Scientist: The target is a four helix bundle protein from the Parcubacteria group: MIKDVTDLHVYQRSMALILPMKRLVSLLPKNEYTMRDQCTKTMYRIPATIAEGWGKKHSEKEFKRFLEMALGSSDEIITHVRMVNICKFSRVKPETCDALIREYKIVSKELTNLIKKWKNFQ

The starting binder is a nanobody: QLQLVESGGGLVQAGGSLRLSCTASGSIYRMGWFRQGPGKEREFVAVILLSLDSTYYVDSVKGRFTISRDNAKNTLYLQMNSLKSEDTAVYYCAAPTPGDGLPYYWGKGTRVTVSS

Computed backbone of the complex, before any changes:
Amino acid sequence: MIKDVTDLHVYQRSMALILPMKRLVSLLPKNEYTMRDQCTKTMYRIPATIAEGWGKKHSEKEFKRFLEMALGSSDEIITHVRMVNICKFSRVKPETCDALIREYKIVSKELTNLIKKWKNFQ
Amino acid sequence: QLQLVESGGGLVQAGGSLRLSCTASGSIYRMGWFRQGPGKEREFVAVILLSLDSTYYVDSVKGRFTISRDNAKNTLYLQMNSLKSEDTAVYYCAAPTPGDGLPYYWGKGTRVTVSS
Repeated sequence: MIKDVTDLHVYQRSMALILPMKRLVSLLPKNEYTMRDQCTKTMYRIPATIAEGWGKKHSEKEFKRFLEMALGSSDEIITHVRMVNICKFSRVKPETCDALIREYKIVSKELTNLIKKWKNFQ
Repeated sequence: QLQLVESGGGLVQAGGSLRLSCTASGSIYRMGWFRQGPGKEREFVAVILLSLDSTYYVDSVKGRFTISRDNAKNTLYLQMNSLKSEDTAVYYCAAPTPGDGLPYYWGKGTRVTVSS
């Protein structure tokens, strides 16, 4: 049924979140080096880790292990966006942070469901 | 129950353009387009996250297809430019069920045929 990683809803969502997250990072003060770096690394890691796990999908254990790593990154970026929201940077709208948090909570839920339900066929 | 109705399909020459529409009977917060070519399984084409106005496209259509919406008409669009014969398919719009992100609501599909 599923032929490519792009058929996974969680992959589609995590990819669609790249540009909004890049926009958020671009609005952070330039001297917020750590926050900018952490958000950037984590946002890319989510879909990349899903795709790496997909390459190992013939092993149910390996695919699920990578999905669990992606889940950890998704939960991490939610906290990063919460930290951004707490700092009340003048160029950052709280509504944008809220929307991103909501979307990544859905990513986390989709990963949890996929981990729970994934079954291999040889 | 949410109903999705696609329209705008037809016959077009390679290099041409078509605009597909999908009208929803209720509120939606995410929608996507899928297609099924002759003898092939259904595949992902494009998705829009309506709260962020953010999109993602499969590589084969990137730069040629644009997903957009008209909030007043509760309508999703797929603008297809520079059409190729491999774009020949039945195109479906889909919306996820709330909370789990899986497409649950599908339209009937609209046929697109690209002649060389």

How does it sit on the target?

Colleague: All structures and outcomes here are computed predictions, not measurements. Numbering is sequential along each chain, without an antibody scheme.

The binder's Phe44, Leu49, Ser54 and Tyr56 lie along the target helix that includes Tyr11 through Pro20. Binder Ser51 and Leu52 reach another helix around target Glu103, while Gly101 and Leu102, in the binder's CDR3 loop, meet target His9.

Scientist: What does replacing binder Ser54 with Asp do?

Colleague: Predicted affinity is lower. Ser54 hydrogen bonds to the backbone of target Ala16 and rests against Pro20, whereas the Asp variant has no reliable placement. A charged Asp side chain cannot donate a hydrogen bond and is costly to bury, which may explain the loss. The starting design remains the parent sequence, the best so far, on which each step builds.

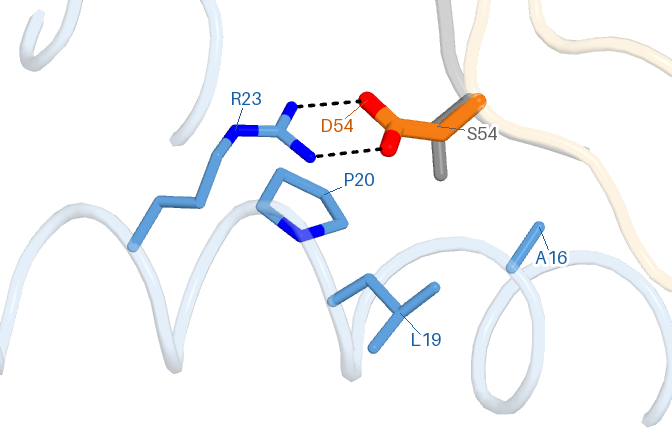
Ser54 to Asp, with the old side chain gray, the new one orange and target residues, including Ala16 and Pro20, blue. Dashes in these pictures mark polar contacts in a single prediction; only those that persist from model to model count as bonds in the text.

Scientist: And binder Gly101 to Arg?

Colleague: That also gives lower predicted affinity and is dropped. The glycine's backbone hydrogen bonds to target His9, but with Arg the binding arrangement is uncertain. A long, positive side chain may be hard to accommodate near target Arg13.

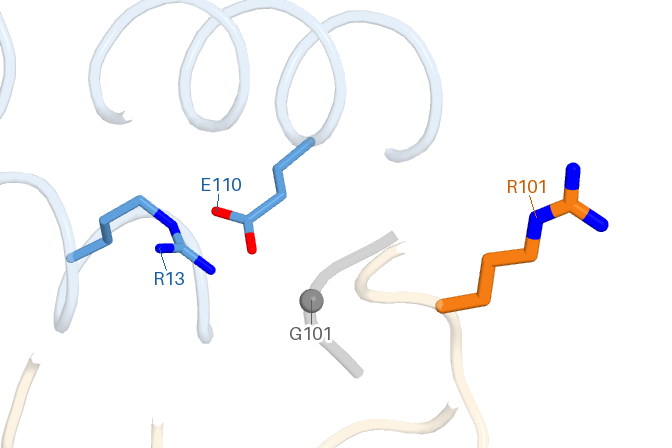
Gly101 to Arg, laid onto the parent's pose, with target Arg13 and Glu110.

Scientist: What about binder Tyr56 to Met?

Colleague: Predicted affinity comes out lower, so Tyr stays. It lies against target Tyr11, Met15 and Ala16, and the Met variant cannot be placed with confidence. Met is hydrophobic too, which suggests that this patch prefers a broad, rigid ring to a flexible chain.

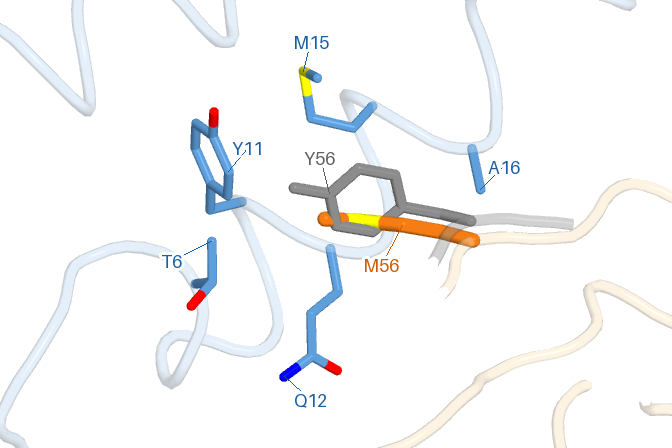
Tyr56 to Met beside target Tyr11, Met15 and Ala16.

Scientist: Suppose the binder takes Leu49 to Trp, Tyr56 to Leu and Gly101 to Asn together.

Colleague: Predicted affinity is far lower, and the parent sequence stands. Leu49 normally sits against target Arg13, Ala16 and Leu17, where Trp could be too bulky, while Leu56 lacks the ring that covers the neighboring patch. No dependable pose emerges, and the loss cannot be assigned to any one of the three replacements.

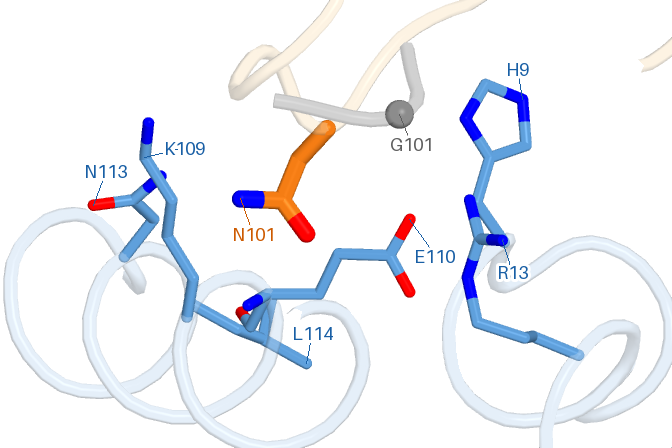
Gly101 to Asn, laid onto the parent's pose, with target His9, Glu110 and Asn113.

Scientist: How does the binder fare with Leu52 to Ser, Ser54 to Asp and Tyr56 to Asn?

Colleague: Its predicted affinity is much lower, so none is kept. Leu52 bridges the helices, touching target Pro20 on one and Ala99, Leu100 and Glu103 on the other. The variant's contacts are uncertain, but small polar residues at 52 and 56 would plausibly give up hydrophobic packing. Asp54 is already unfavorable alone.

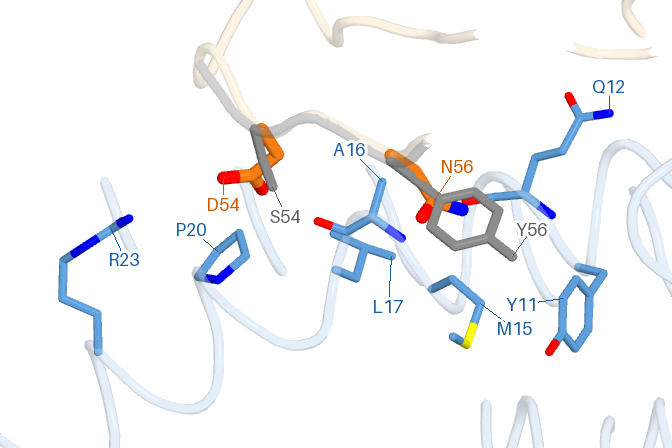
Tyr56 to Asn and Ser54 to Asp, laid onto the parent's pose, with target Tyr11, Met15, Ala16 and Pro20.

Scientist: And binder Gly101 to Pro?

Colleague: Predicted affinity is higher, and this becomes the parent sequence. Pro keeps the backbone hydrogen bond to target His9 and adds contact with Glu110. Its compact ring offers nonpolar surface and restricts the backbone, so it may both fill space and steady the loop.

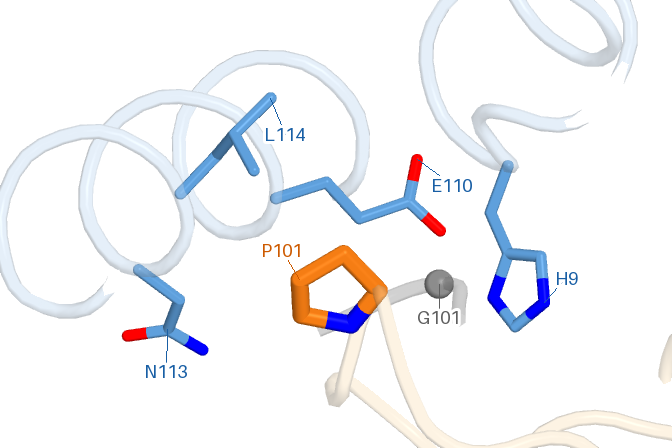
Gly101 to Pro, with the old binder laid onto the new pose, near target His9, Glu110, Asn113 and Leu114.

Scientist: What happens with binder Met31 to Ala?

Colleague: The step gives lower predicted affinity, so Met stays. Neither residue makes a consistent contact with the target, and the interface does not explain the result.

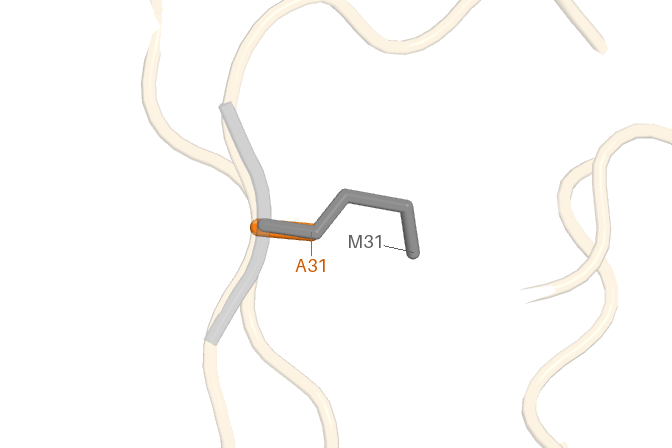
Met31 to Ala, with no target residue close enough to draw.

Scientist: How about binder Ser54 to Leu?

Colleague: Far lower predicted affinity rules it out. Leu has no hydroxyl to bond with the backbone of target Ala16, and the variant finds no convincing position. Taken with Asp, this suggests that the spot beside target Pro20 suits a small hydrogen bond donor.

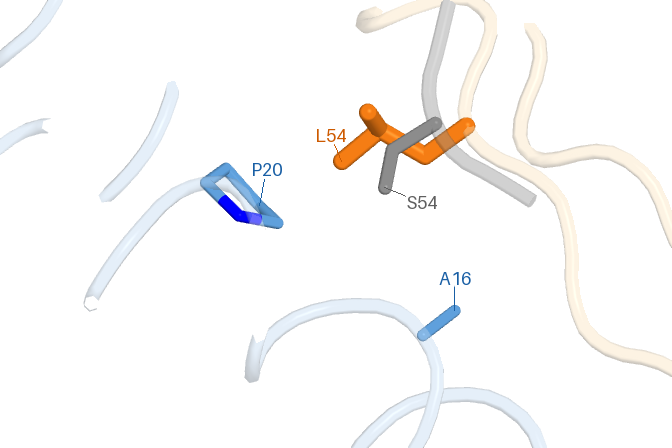
Ser54 to Leu beside target Ala16 and Pro20.

Scientist: And binder Tyr56 to Arg?

Colleague: Again predicted affinity is far lower, and Tyr is retained. In the parent it covers target Met15 and Ala16, while the Arg complex is too uncertain to interpret. A charge probably suits this nonpolar surface even less than Met's flexible chain does.

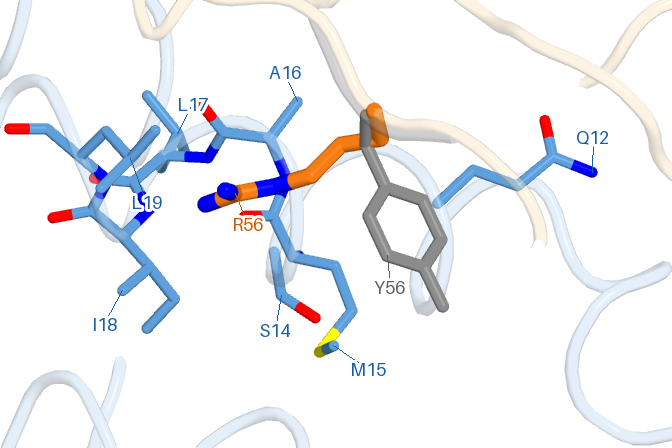
Tyr56 to Arg, laid onto the parent's pose, with target Gln12, Met15 and Ala16.

Scientist: What if binder Arg30 to Tyr, Pro96 to Arg and Pro101 to Gly come together?

Colleague: Predicted affinity is lower, and the set is dropped. Tyr30 leans on target Arg13, removing a close pairing of positive charges, but loses Arg30's hydrogen bond to target Gln12. Arg96 brings a new positive charge near Arg13 and gives up the proline's contact with target His9. Gly101 no longer holds target His9 or Glu110. Binder Tyr29 gains contacts with target Glu103 and Ile106, apparently too little to compensate, though the individual effects cannot be separated.

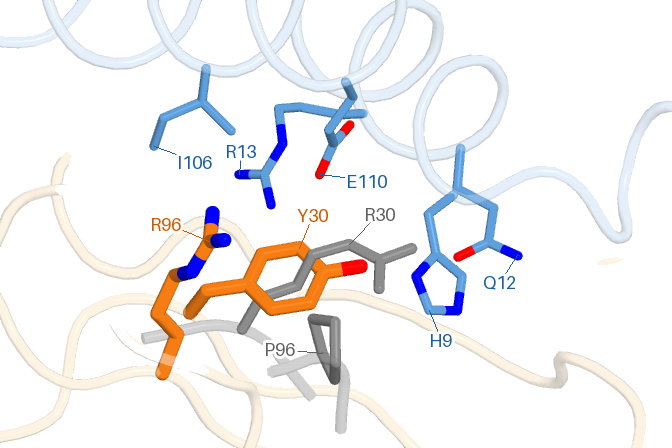
Arg30 to Tyr and Pro96 to Arg, with target His9, Gln12 and Arg13.

Scientist: What does binder Leu102 to Tyr do?

Colleague: It leaves predicted affinity essentially unchanged, so Leu stays. Both residues touch target Ile2, and Tyr trades packing against His9 for a backbone hydrogen bond to it. Either large side chain seems acceptable in this parent.

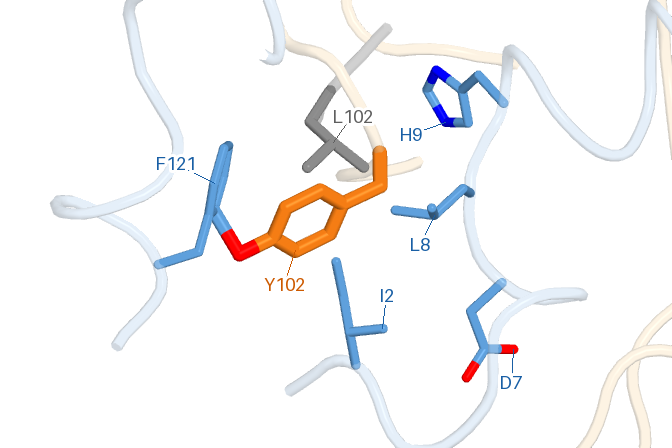
Leu102 to Tyr near target Ile2, Leu8 and His9.

Scientist: And binder Pro103 to Lys?

Colleague: Predicted affinity is far higher, making this the parent sequence. Pro only grazes target His9, whereas Lys forms a backbone hydrogen bond to it. Binder Pro101 also gains contact with target Lys117, and binder Leu102 with target Leu114 and Trp118. Replacing proline frees the backbone and supplies an amide hydrogen, so the benefit may owe more to that than to lysine's charge.

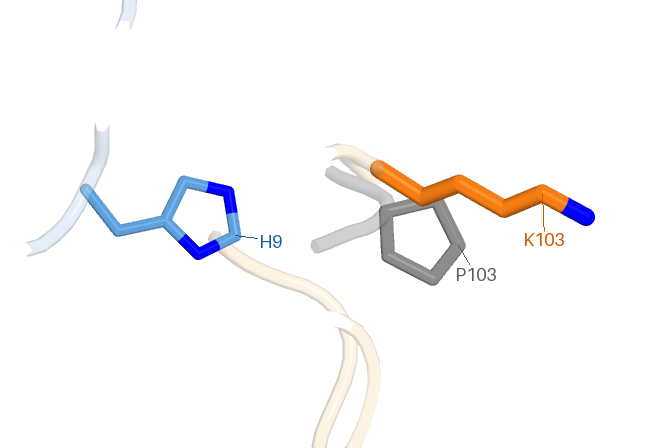
Pro103 to Lys beside target His9.

Scientist: What about binder Pro98 to Gly?

Colleague: Here predicted affinity is lower, and Pro is kept. Neither residue steadily touches the target, so contacts offer no explanation. Glycine might make the loop too flexible.

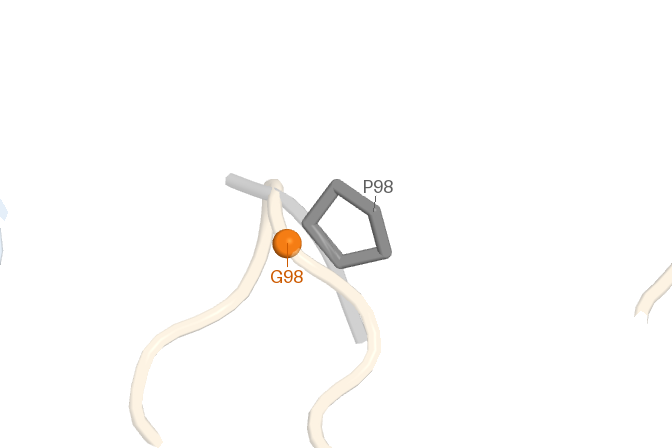
Pro98 to Gly, with no target residue near enough to show.

Scientist: How do binder Tyr29 to Ser, Met31 to Ala and Gly99 to Ser fare together?

Colleague: They give higher predicted affinity, and all three enter the parent sequence. The contacts do not show why. Ser29 loses the tyrosine's faint touch on target Arg13, and position 31 still has no steady contact. Gly99 skims target Asn113 and Lys117, while Ser99 skims only Lys117. Binder Arg30 also stops packing against target His9. Since Ala31 alone is unfavorable in an earlier parent, either its effect depends on context or the other replacements outweigh it.

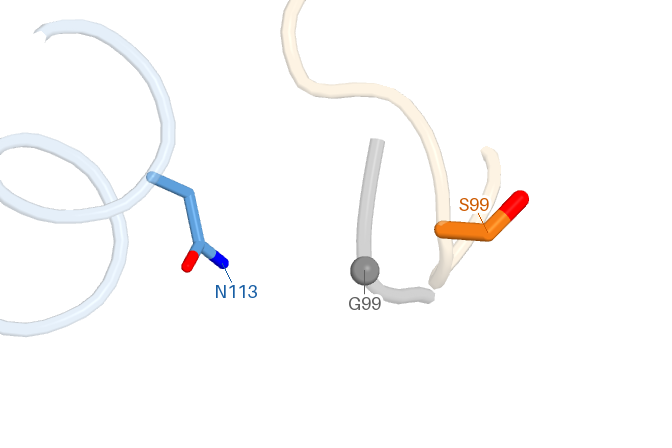
Gly99 to Ser near target Asn113.

Scientist: And binder Pro96 to Thr?

Colleague: Predicted affinity is about the same, and the parent sequence stands. Thr loses the proline's contact with target His9, and the binder shifts. Its Phe34 and Tyr56 now touch target Gln12, and its Phe44 makes a backbone hydrogen bond to target Asp7. Meanwhile binder Pro101 lets go of target His9, Asn113 and Leu114. The gains and losses appear to cancel.

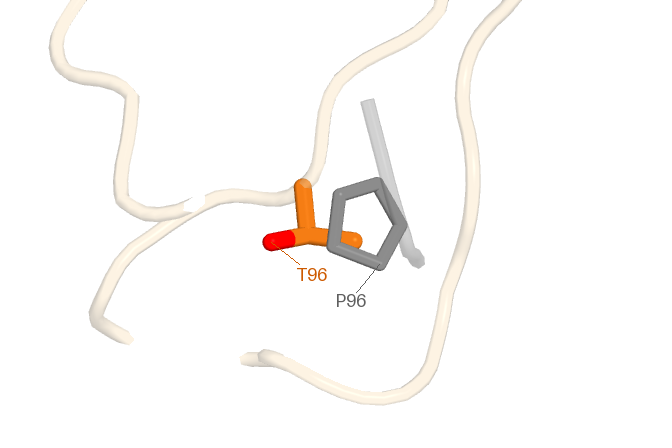
Pro96 to Thr, with the old binder laid onto the new pose and no target residue close enough to draw.

Scientist: What does binder Pro101 to Trp do?

Colleague: Predicted affinity is much lower, so Pro stays. Trp keeps the backbone bond to target His9 and the contacts with Leu114 and Lys117, leaves Asn113, and reaches Ile2, Leu8 and Trp118. Binder Tyr104 also gains a hydrogen bond to His9. However, binder Leu102 loses target Leu114 and Trp118, and binder Lys103 loses its backbone bond to His9. The large ring seems to make its contacts at its neighbors' expense.

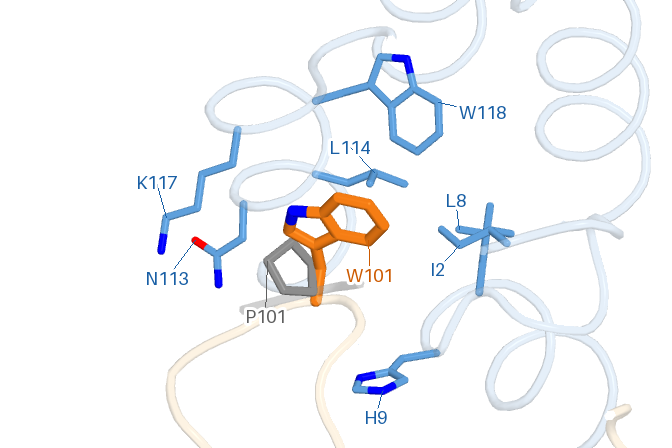
Pro101 to Trp among target Ile2, Leu8, His9, Leu114, Lys117 and Trp118.

Scientist: Which design is best overall?

Colleague: It carries Tyr29 to Ser, Met31 to Ala, Gly99 to Ser, Gly101 to Pro and Pro103 to Lys. Its predicted affinity is far higher than the starting design's, and its interface is modelled with confidence.

Its sequence is: QLQLVESGGGLVQAGGSLRLSCTASGSISRAGWFRQGPGKEREFVAVILLSLDSTYYVDSVKGRFTISRDNAKNTLYLQMNSLKSEDTAVYYCAAPTPSDPLKYYWGKGTRVTVSS

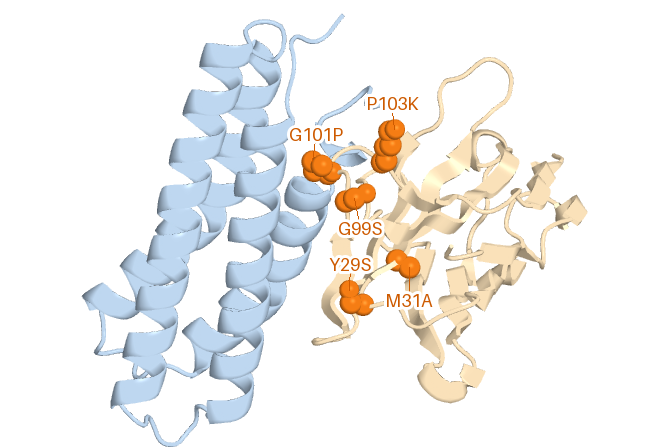
The final complex, with the target pale blue, the binder pale orange and side chains that differ from the start as orange spheres.

Scientist: So what does this target want from a binder?

Colleague: Along the helices, the predictions favor an aromatic Tyr at binder position 56, over target Tyr11, Met15 and Ala16, and a small Ser at 54, bonding to the Ala16 backbone. Binder Leu49 and Leu52 add hydrophobic packing, while Arg30 and Ser51 hydrogen bond to target Gln12 and Glu103 respectively, though no step isolates these residues.

In CDR3, they favor a backbone that can hydrogen bond to target His9, with compact Pro at 101 and Lys in place of Pro at 103. Between them, hydrophobic Leu102 meets target Ile2, Leu114 and Trp118. They argue against Asp or Leu at binder position 54, losing the ring at 56, Gly at 98, and bulky Arg or Trp at 101, even when the larger side chain touches more of the target.